Reshaping a nanobody against phenylalanyl-tRNA synthetase

Our target is the alpha subunit of Enterococcus phenylalanyl-tRNA synthetase, in this sequence: MGEEYIKKIYFIEETQNIEGSYVEVKTLFVYEDKEKAFLTFQNLSKKRTPFFGLILSEYKIKASESYFYQLLKRWAHLPADFYRTMTILNYQTLAEIKM

Our starting nanobody, numbered sequentially along the chain, is: QVQLVESGGGLVQPGGSLRLSCAASGSISSNSIMGWYRQAPGKQRELVAHITRDGSTKYADSVKGRFTISRDNAKNTVYLQMNSLKPEDTAVYYCNEGLLLGPDESGRQRIFRDSWGQGTQVTVSS

Modelled complex:
């Protein structure tokens, strides 16, 4: 059993609907590297439409080092697995463009 | 991946009632949030109601007091009881399964919308 560590990962999420405190999201990109995530966020902000917002999110998770890169590839392909399976310690918005 | 099948739509006169059902199959997570959305021609899809796994509900203002969402966790089925139907309720009704995260540090909660049904038509005509 590998030792688990706190990992930070970066999601670029498109907002689909905001109602009260709920934000409906669609995952566009997943990154380990914060700077790459910010660069992609900046590039996407130039192309956004007025009907959708964009969020750069930081998620703090517990993950095994030896398994993390397999999970990262999987989440980029199938982001639902992240939300279904991971222990998310907390998360926050690092940048946002509202609808 | 979750598969969703809606049923119970149809044609009804104003003031009538319908009950929609949505049967879910596949792996349903503990943070599941299921709901009904509707889309009328030329309009955007809008939330009608959602229900968490522990039974907490939320309704659009336009349907409060007339519609009731409920959930049978043993059957993985969610229901929408629609009473006092009006012509403006005419739409395709979609079932959805999403994944709810608790509040972030700003107090906002994420819903990742994962699976959608194919829709069932509800028509309310005088």
């Amino acid at each position: 059993m590998g030792e688990e560590y706190i990992k930070k990962i970066y999601f670029i999420e498109e907002t689909q609907n905001i109602e009260g405190s709920y934000v409906e999201v669609k995952t566009l990109f997943v990154y380990e590297d914060k700077e790459k995530a910010f660069l992609t966020f900046q590039n996407l902000s130039k192309k956004r439409t007025p009907f959708f917002g964009l969020i750069l999110s930081e998620y703090k998770i517990k993950a095994s080092e030896s398994y993390f890169y397999q999970l990262l590839k999987r989440w980029a392909h199938l982001p639902a697995d992240f939300y279904r399976t991971m222990t998310i310690l907390n998360y926050q918005t690092l940048a946002e463009i509202k609808m | 991946q979750v598969q969703l099948v809606e049923s119970g739509g149809g044609l009804v006169q104003p003031g009538g009632s319908l009950r929609l059902s949505c049967a879910a199959s596949g792996s349903i997570s503990s943070n599941s949030i299921m709901g009904w959305y509707r889309q009328a021609p030329g309009k955007q899809r809008e939330l009608v109601a959602h229900i968490t796994r522990d039974g907490s509900t939320k309704y659009a203002d336009s349907v409060k007091g007339r519609f009731t969402i409920s959930r049978d966790n043993a059957k993985n089925t969610v229901y929408l009881q629609m009473n006092s139907l009006k012509p403006e309720d005419t739409a395709v009704y979609y079932c959805n399964e999403g994944l709810l995260l608790g509040p972030d540090e700003s107090g906002r909660q994420r819903i990742f919308r994962d699976s959608w049904g194919q829709g069932t038509q509800v028509t309310v005509s005088s």

Nothing here is measured in a lab; every structure and outcome is a computed prediction.

We begin with L101→Y + G102→S + R113→K, predicted to be a weaker binder than the template, our best design so far. All three sit in CDR3. L101 lies against the target's Y59, Y83, I88 and Y91, whereas tyrosine only grazes Y91. Position 102 loses its backbone hydrogen bond to that same residue, and lysine fails to keep arginine's salt bridge to the target's E24. We stay with the starting sequence.

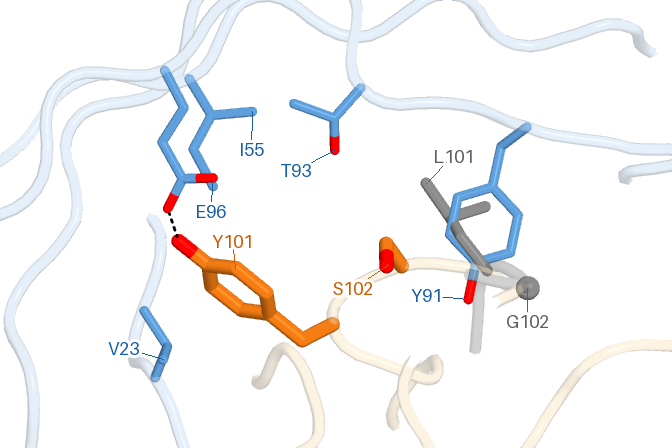
L101→Y and G102→S near target V23, I55 and Y91, with the old binder overlaid on the new pose, old side chains gray, new ones orange and target residues blue. The close-ups each come from a single predicted structure, whose polar contacts are dashed; the discussion ignores those that don't recur across predictions.

Next is K58→N + D104→F + Q109→K, which is predicted to outperform the template. In CDR2, asparagine adds a hydrogen bond to the backbone of the target's E19. Phenylalanine extends position 104's contact from target Y91 to L89 and N90, plausibly burying more surface. Position 109 still pairs with target S21 and V23 through its backbone. This becomes the template.

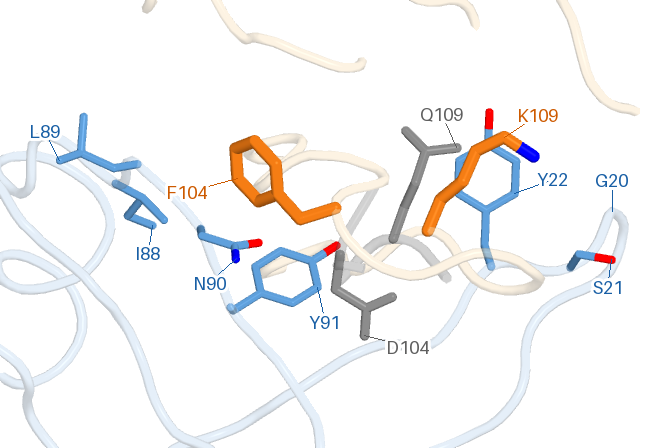
Q109→K and D104→F beside target S21, Y22, L89, N90 and Y91.

Following R108→E + I111→R + R113→F, we expect the target to be bound far worse. No reliable pose emerges, so we can only reason from what is removed: CDR3's salt bridges to target E96 and E24, and isoleucine's packing against I18, Y22 and E24. A glutamate at 108 might also repel the target's E96.

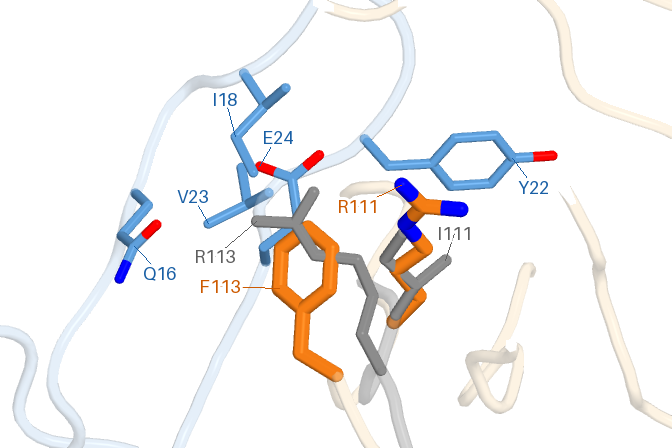
I111→R and R113→F with target I18, Y22 and E24.

The L99→Q + G102→M + S106→D + R113→Y variant is a keeper, with better predicted binding. Methionine trades a backbone hydrogen bond for packing on target Y91, and tyrosine lies against target E24 without the old salt bridge. Q99 only brushes the target's helix, and D106 its K98. Meanwhile, the binder's F104 moves onto target V23 and I55. Added nonpolar contact may outweigh the losses, and all four substitutions carry forward.

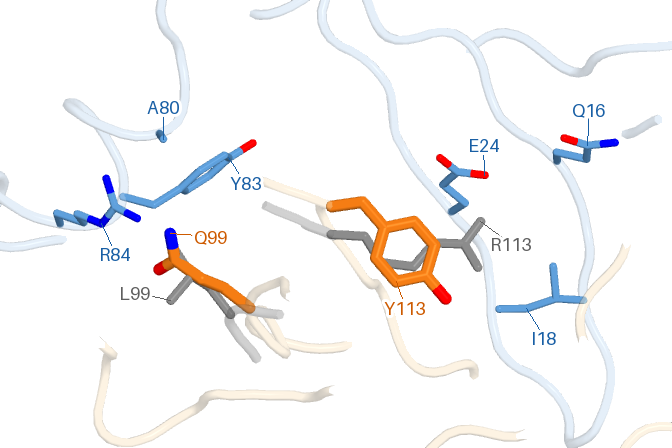
R113→Y and L99→Q near target I18, E24, Y83 and R84.

The modelled interaction made by the Y59→Q + I111→R + F112→V variant loses much of the template's strength. The binder's position 59 only skims target E19 either way. Arginine at 111 keeps the backbone pairing but leaves target Y22 for I18 and E24. Valine at 112 reaches target V25 and Y83, but not P79 and A80, which the larger ring covers.

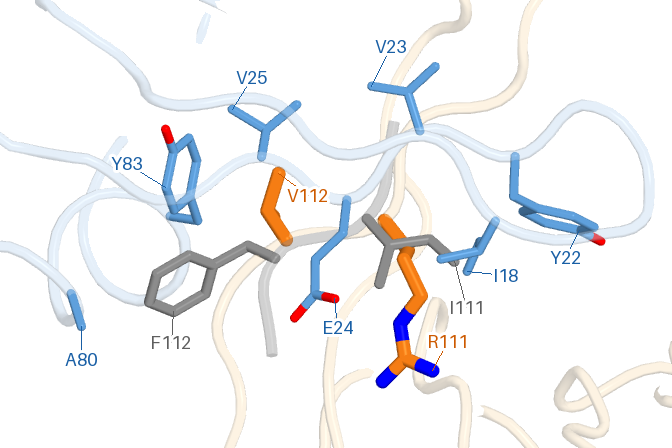
I111→R and F112→V among target Y22, E24, V25, A80 and Y83.

As a variant of the template, S27→K + I111→K + D114→E is predicted to be a far weaker binder. Position 27, in CDR1, stays marginal, and glutamate preserves the salt bridge to target R84. Lysine at 111, like arginine, abandons target Y22 for E24. That suggests a compact hydrophobic residue suits this position better than a long, charged one.

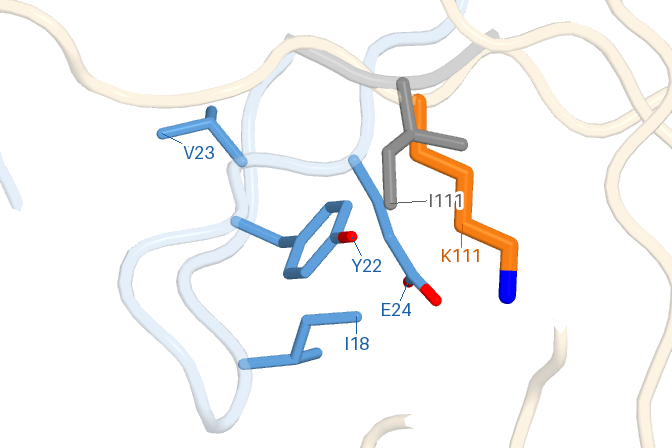
I111→K with target I18, Y22, V23 and E24.

Now take R108→G + F112→I + D114→Q, which falls far below the template in the prediction. Glycine gives up the packing on target V23 and the salt bridge to E96. Isoleucine, like valine, misses target P79 and A80. Glutamine hydrogen-bonds to target R84 and the backbone of A80, but sacrifices another salt bridge.

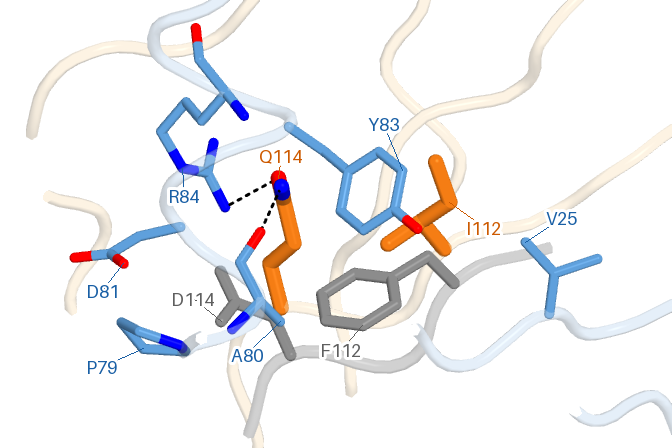
F112→I and D114→Q beside target V25, P79, A80, Y83 and R84.

With S56→T + Y59→L + D114→F, the target is expected to be bound better. Neither new CDR2 residue makes steady contact. At 114, a salt bridge to target R84 gives way to a ring lying across A80, Y83 and R84. This helical face may favor broad packing over a charge pair, although the substitution is never tried alone. All three enter the template.

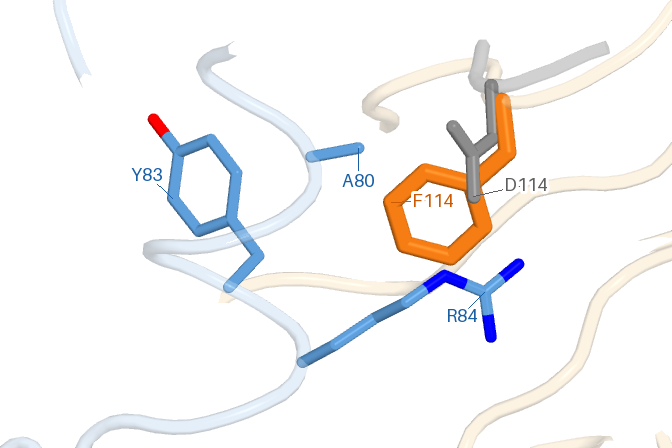
D114→F against target A80, Y83 and R84.

The P103→D + R110→Y + Y113→G variant is one to drop, as its predicted binding is far worse. R110 forms a salt bridge with target E13, hydrogen-bonds to target Y59 and rests on V25 and Y91; tyrosine offers only packing, on V23 and V25. Glycine at 113 gains a backbone hydrogen bond to target R84 but uncovers I18 and E24. D103 finds no lasting partner.

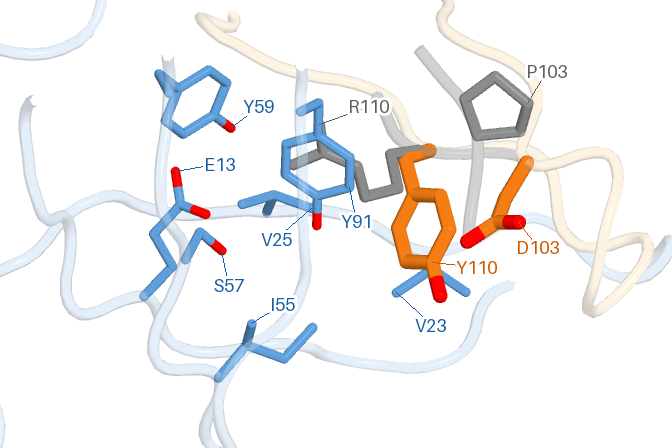
R110→Y and P103→D near target E13, V23, V25, Y59 and Y91.

The interaction made by R108→W + K109→Y + F112→V is computed to be much weaker than the template's. Tryptophan packs against target S21, V23 and K98, removing a nearby like charge but also the salt bridge to E96. Y109 keeps the backbone pairing. Of phenylalanine's target partners, V112 retains only Y83, so positions 108 and 112 are both suspects.

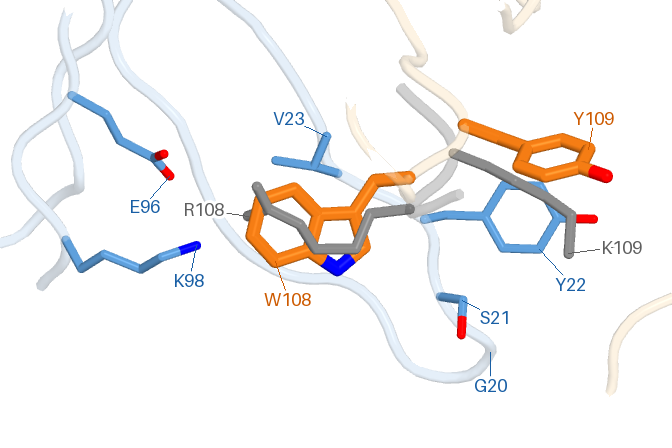
R108→W and K109→Y beside target S21, Y22, V23, E96 and K98.

Q99→D + R108→K + R110→P gives a far weaker predicted binder than the template, with no trustworthy pose. Q99 has little contact to lose, and lysine keeps the charge at 108. Proline, however, cannot supply the salt bridge to target E13, and it may distort the backbone between 109 and 111, which both pair with the target's strand.

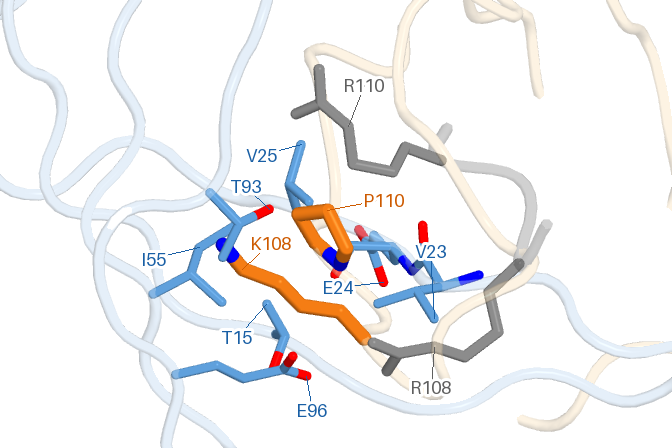
R110→P and R108→K laid onto the earlier design's pose, near target V23, V25 and E96.

Then comes E97→G + F104→R + E105→I + F114→S, predicted to underperform the template by a wide margin. Positions 97 and 105 contribute little contact before or after. R104 finds a salt bridge to target E13 and hydrogen bonds to target S57 and Y59, but leaves V23 and I55. Serine hardly reaches the target's helix. The new polar bonds apparently cannot repay the loss of both rings.

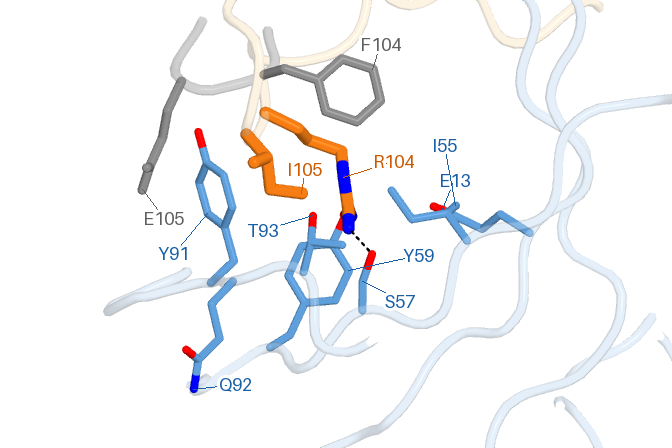
F104→R and E105→I near target E13, I55, S57 and Y59, with the old binder overlaid on the new pose.

After H50→F + N58→F + R110→W, we expect much poorer binding of the target. Both CDR2 phenylalanines keep contact with target Y22, but position 58 loses its hydrogen bond to E19. Tryptophan covers target V25, I55 and Y91 without arginine's bonds to E13 and Y59. This part of the target seems to need a charged tip as well as bulk.

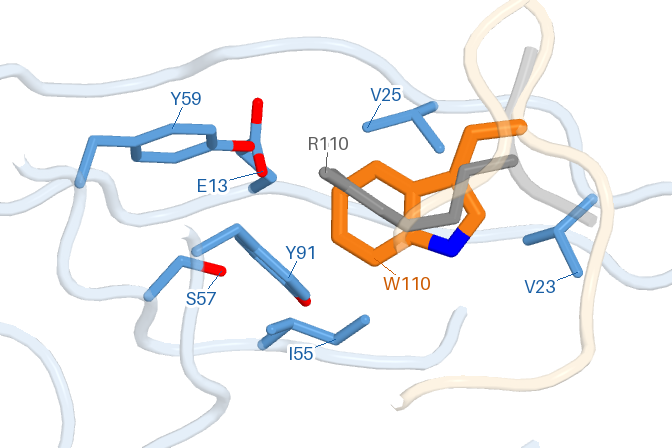
R110→W among target E13, V25, I55, Y59 and Y91.

The L101→F + R110→F + F112→Y variant is also set aside, binding far worse in the model. Position 101 moves from target Y83 to I88, and Y112 loses P79 and A80. F110 lies on target V23, V25 and I55, but like the other aromatics tried here, it has no charge to offer E13.

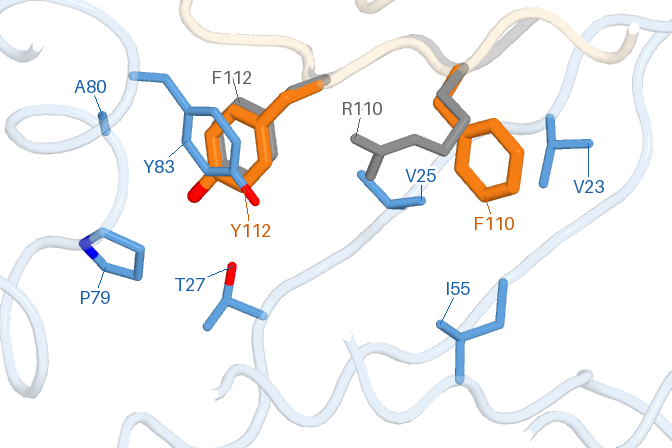
F112→Y and R110→F with target V23, V25, I55, P79, A80 and Y83.

The predicted interaction of H50→R + N58→D + Q99→R + L101→R loses a great deal of strength, and the pose shifts. R50 and R101 form salt bridges with target E19 and E13 respectively, and R99 touches A80. But position 58 loses its hydrogen bond, and 101 leaves target Y83. New charge pairs may be worth little when they disturb the existing fit.

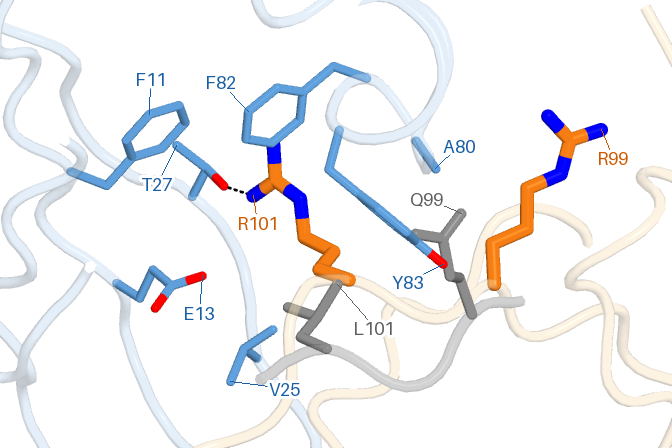
L101→R and Q99→R near target F11, E13, T27, A80 and Y83.

Relative to the template, S27→R + I33→L + F112→G + F114→L is a far weaker binder by prediction. In CDR1, L33 settles against target Y22, while position 27 loses a backbone hydrogen bond to R84. Glycine at 112 only grazes target V25, and leucine at 114 keeps just A80. Stripping both rings from the helix is the likely cost.

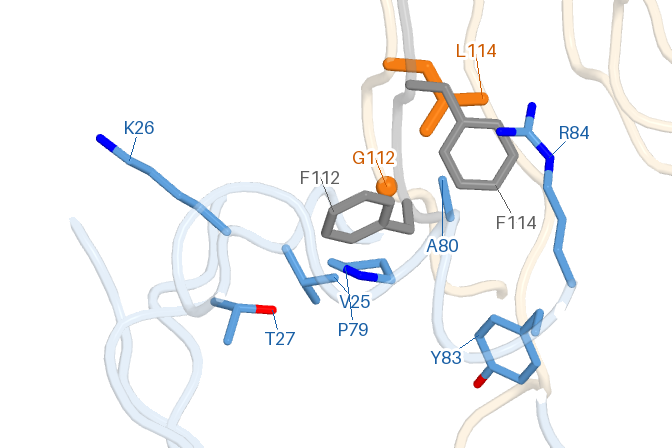
F112→G and F114→L beside target V25, P79, A80, Y83 and R84.

Consider L101→Y + F112→Y + F114→Y, which ranks far beneath the template in predicted binding. Y101 keeps target Y83, adding I88 and a hydrogen bond to the backbone of R84. Y114 retains phenylalanine's contacts, but Y112 holds only target V25. Its added hydroxyl may be awkward to accommodate here.

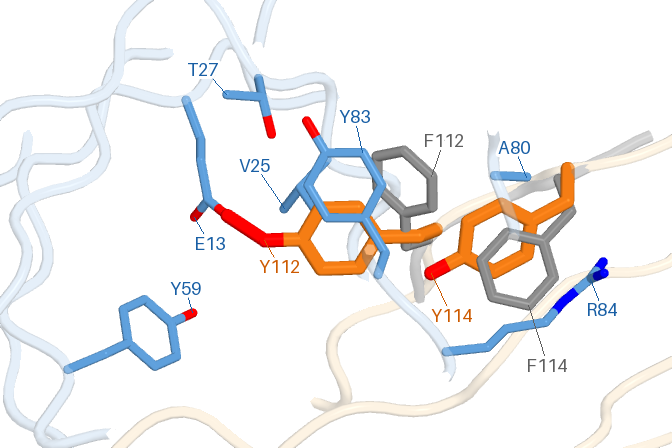
F112→Y and F114→Y with target V25, T27, A80, Y83 and R84.

Following H50→Q + L59→I + F112→Y + F114→Y, the target is predicted to be bound worse. Glutamine loosens the contact with target Y22, and I59 remains off the interface. This time Y112 keeps all of phenylalanine's partners, while Y114 only brushes target A80 and R84. In neither design do both tyrosines fully engage the helix, perhaps because they crowd it.

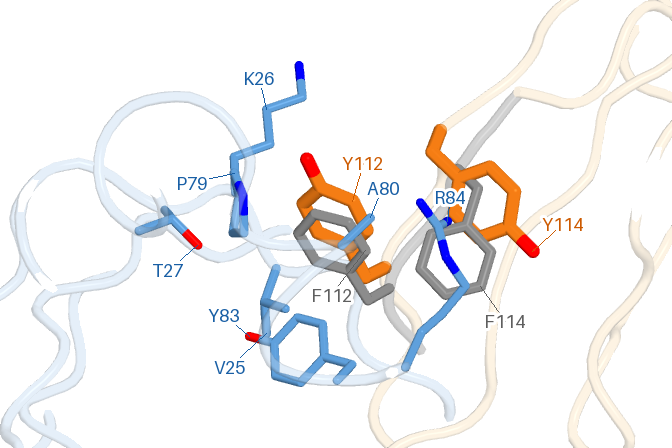
F112→Y and F114→Y near target V25, P79, A80, Y83 and R84.

Our best design therefore combines S56→T + K58→N + Y59→L + L99→Q + G102→M + D104→F + S106→D + Q109→K + R113→Y + D114→F. Its interface is confidently modelled, and it is predicted to bind far better than the starting nanobody.

Its sequence is: QVQLVESGGGLVQPGGSLRLSCAASGSISSNSIMGWYRQAPGKQRELVAHITRDGTTNLADSVKGRFTISRDNAKNTVYLQMNSLKPEDTAVYYCNEGQLLMPFEDGRKRIFYFSWGQGTQVTVSS

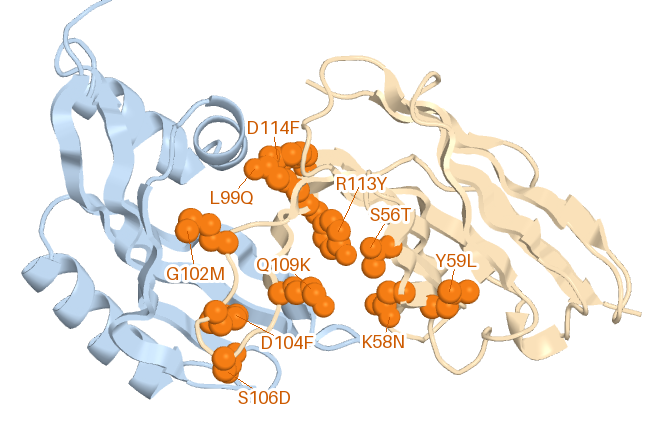
The final complex, with the target pale blue, the binder pale orange and side chains that differ from the start as orange spheres.

So what does this target want? Substitutions come in groups, so individual preferences remain inferences, but the predictions favor a CDR3 that pairs through the backbone of 109 and 111 with target S21, V23 and V25. Along that stretch, they favor arginine at 108 for target E96, arginine at 110 for target E13 and Y59, and hydrophobic isoleucine at 111 for target Y22, which the binder's H50 and N58 also contact.

Around this core they favor packing: phenylalanines at 112 and 114 and leucine at 101 against the helix bearing target Y83, methionine at 102 on target Y91, phenylalanine at 104 on target V23 and I55, and tyrosine at 113 over target I18 and E24. They argue against replacing either arginine, putting a positive charge at 111, shrinking or hydroxylating the rings at 112 and 114, and chasing new salt bridges at the expense of established packing.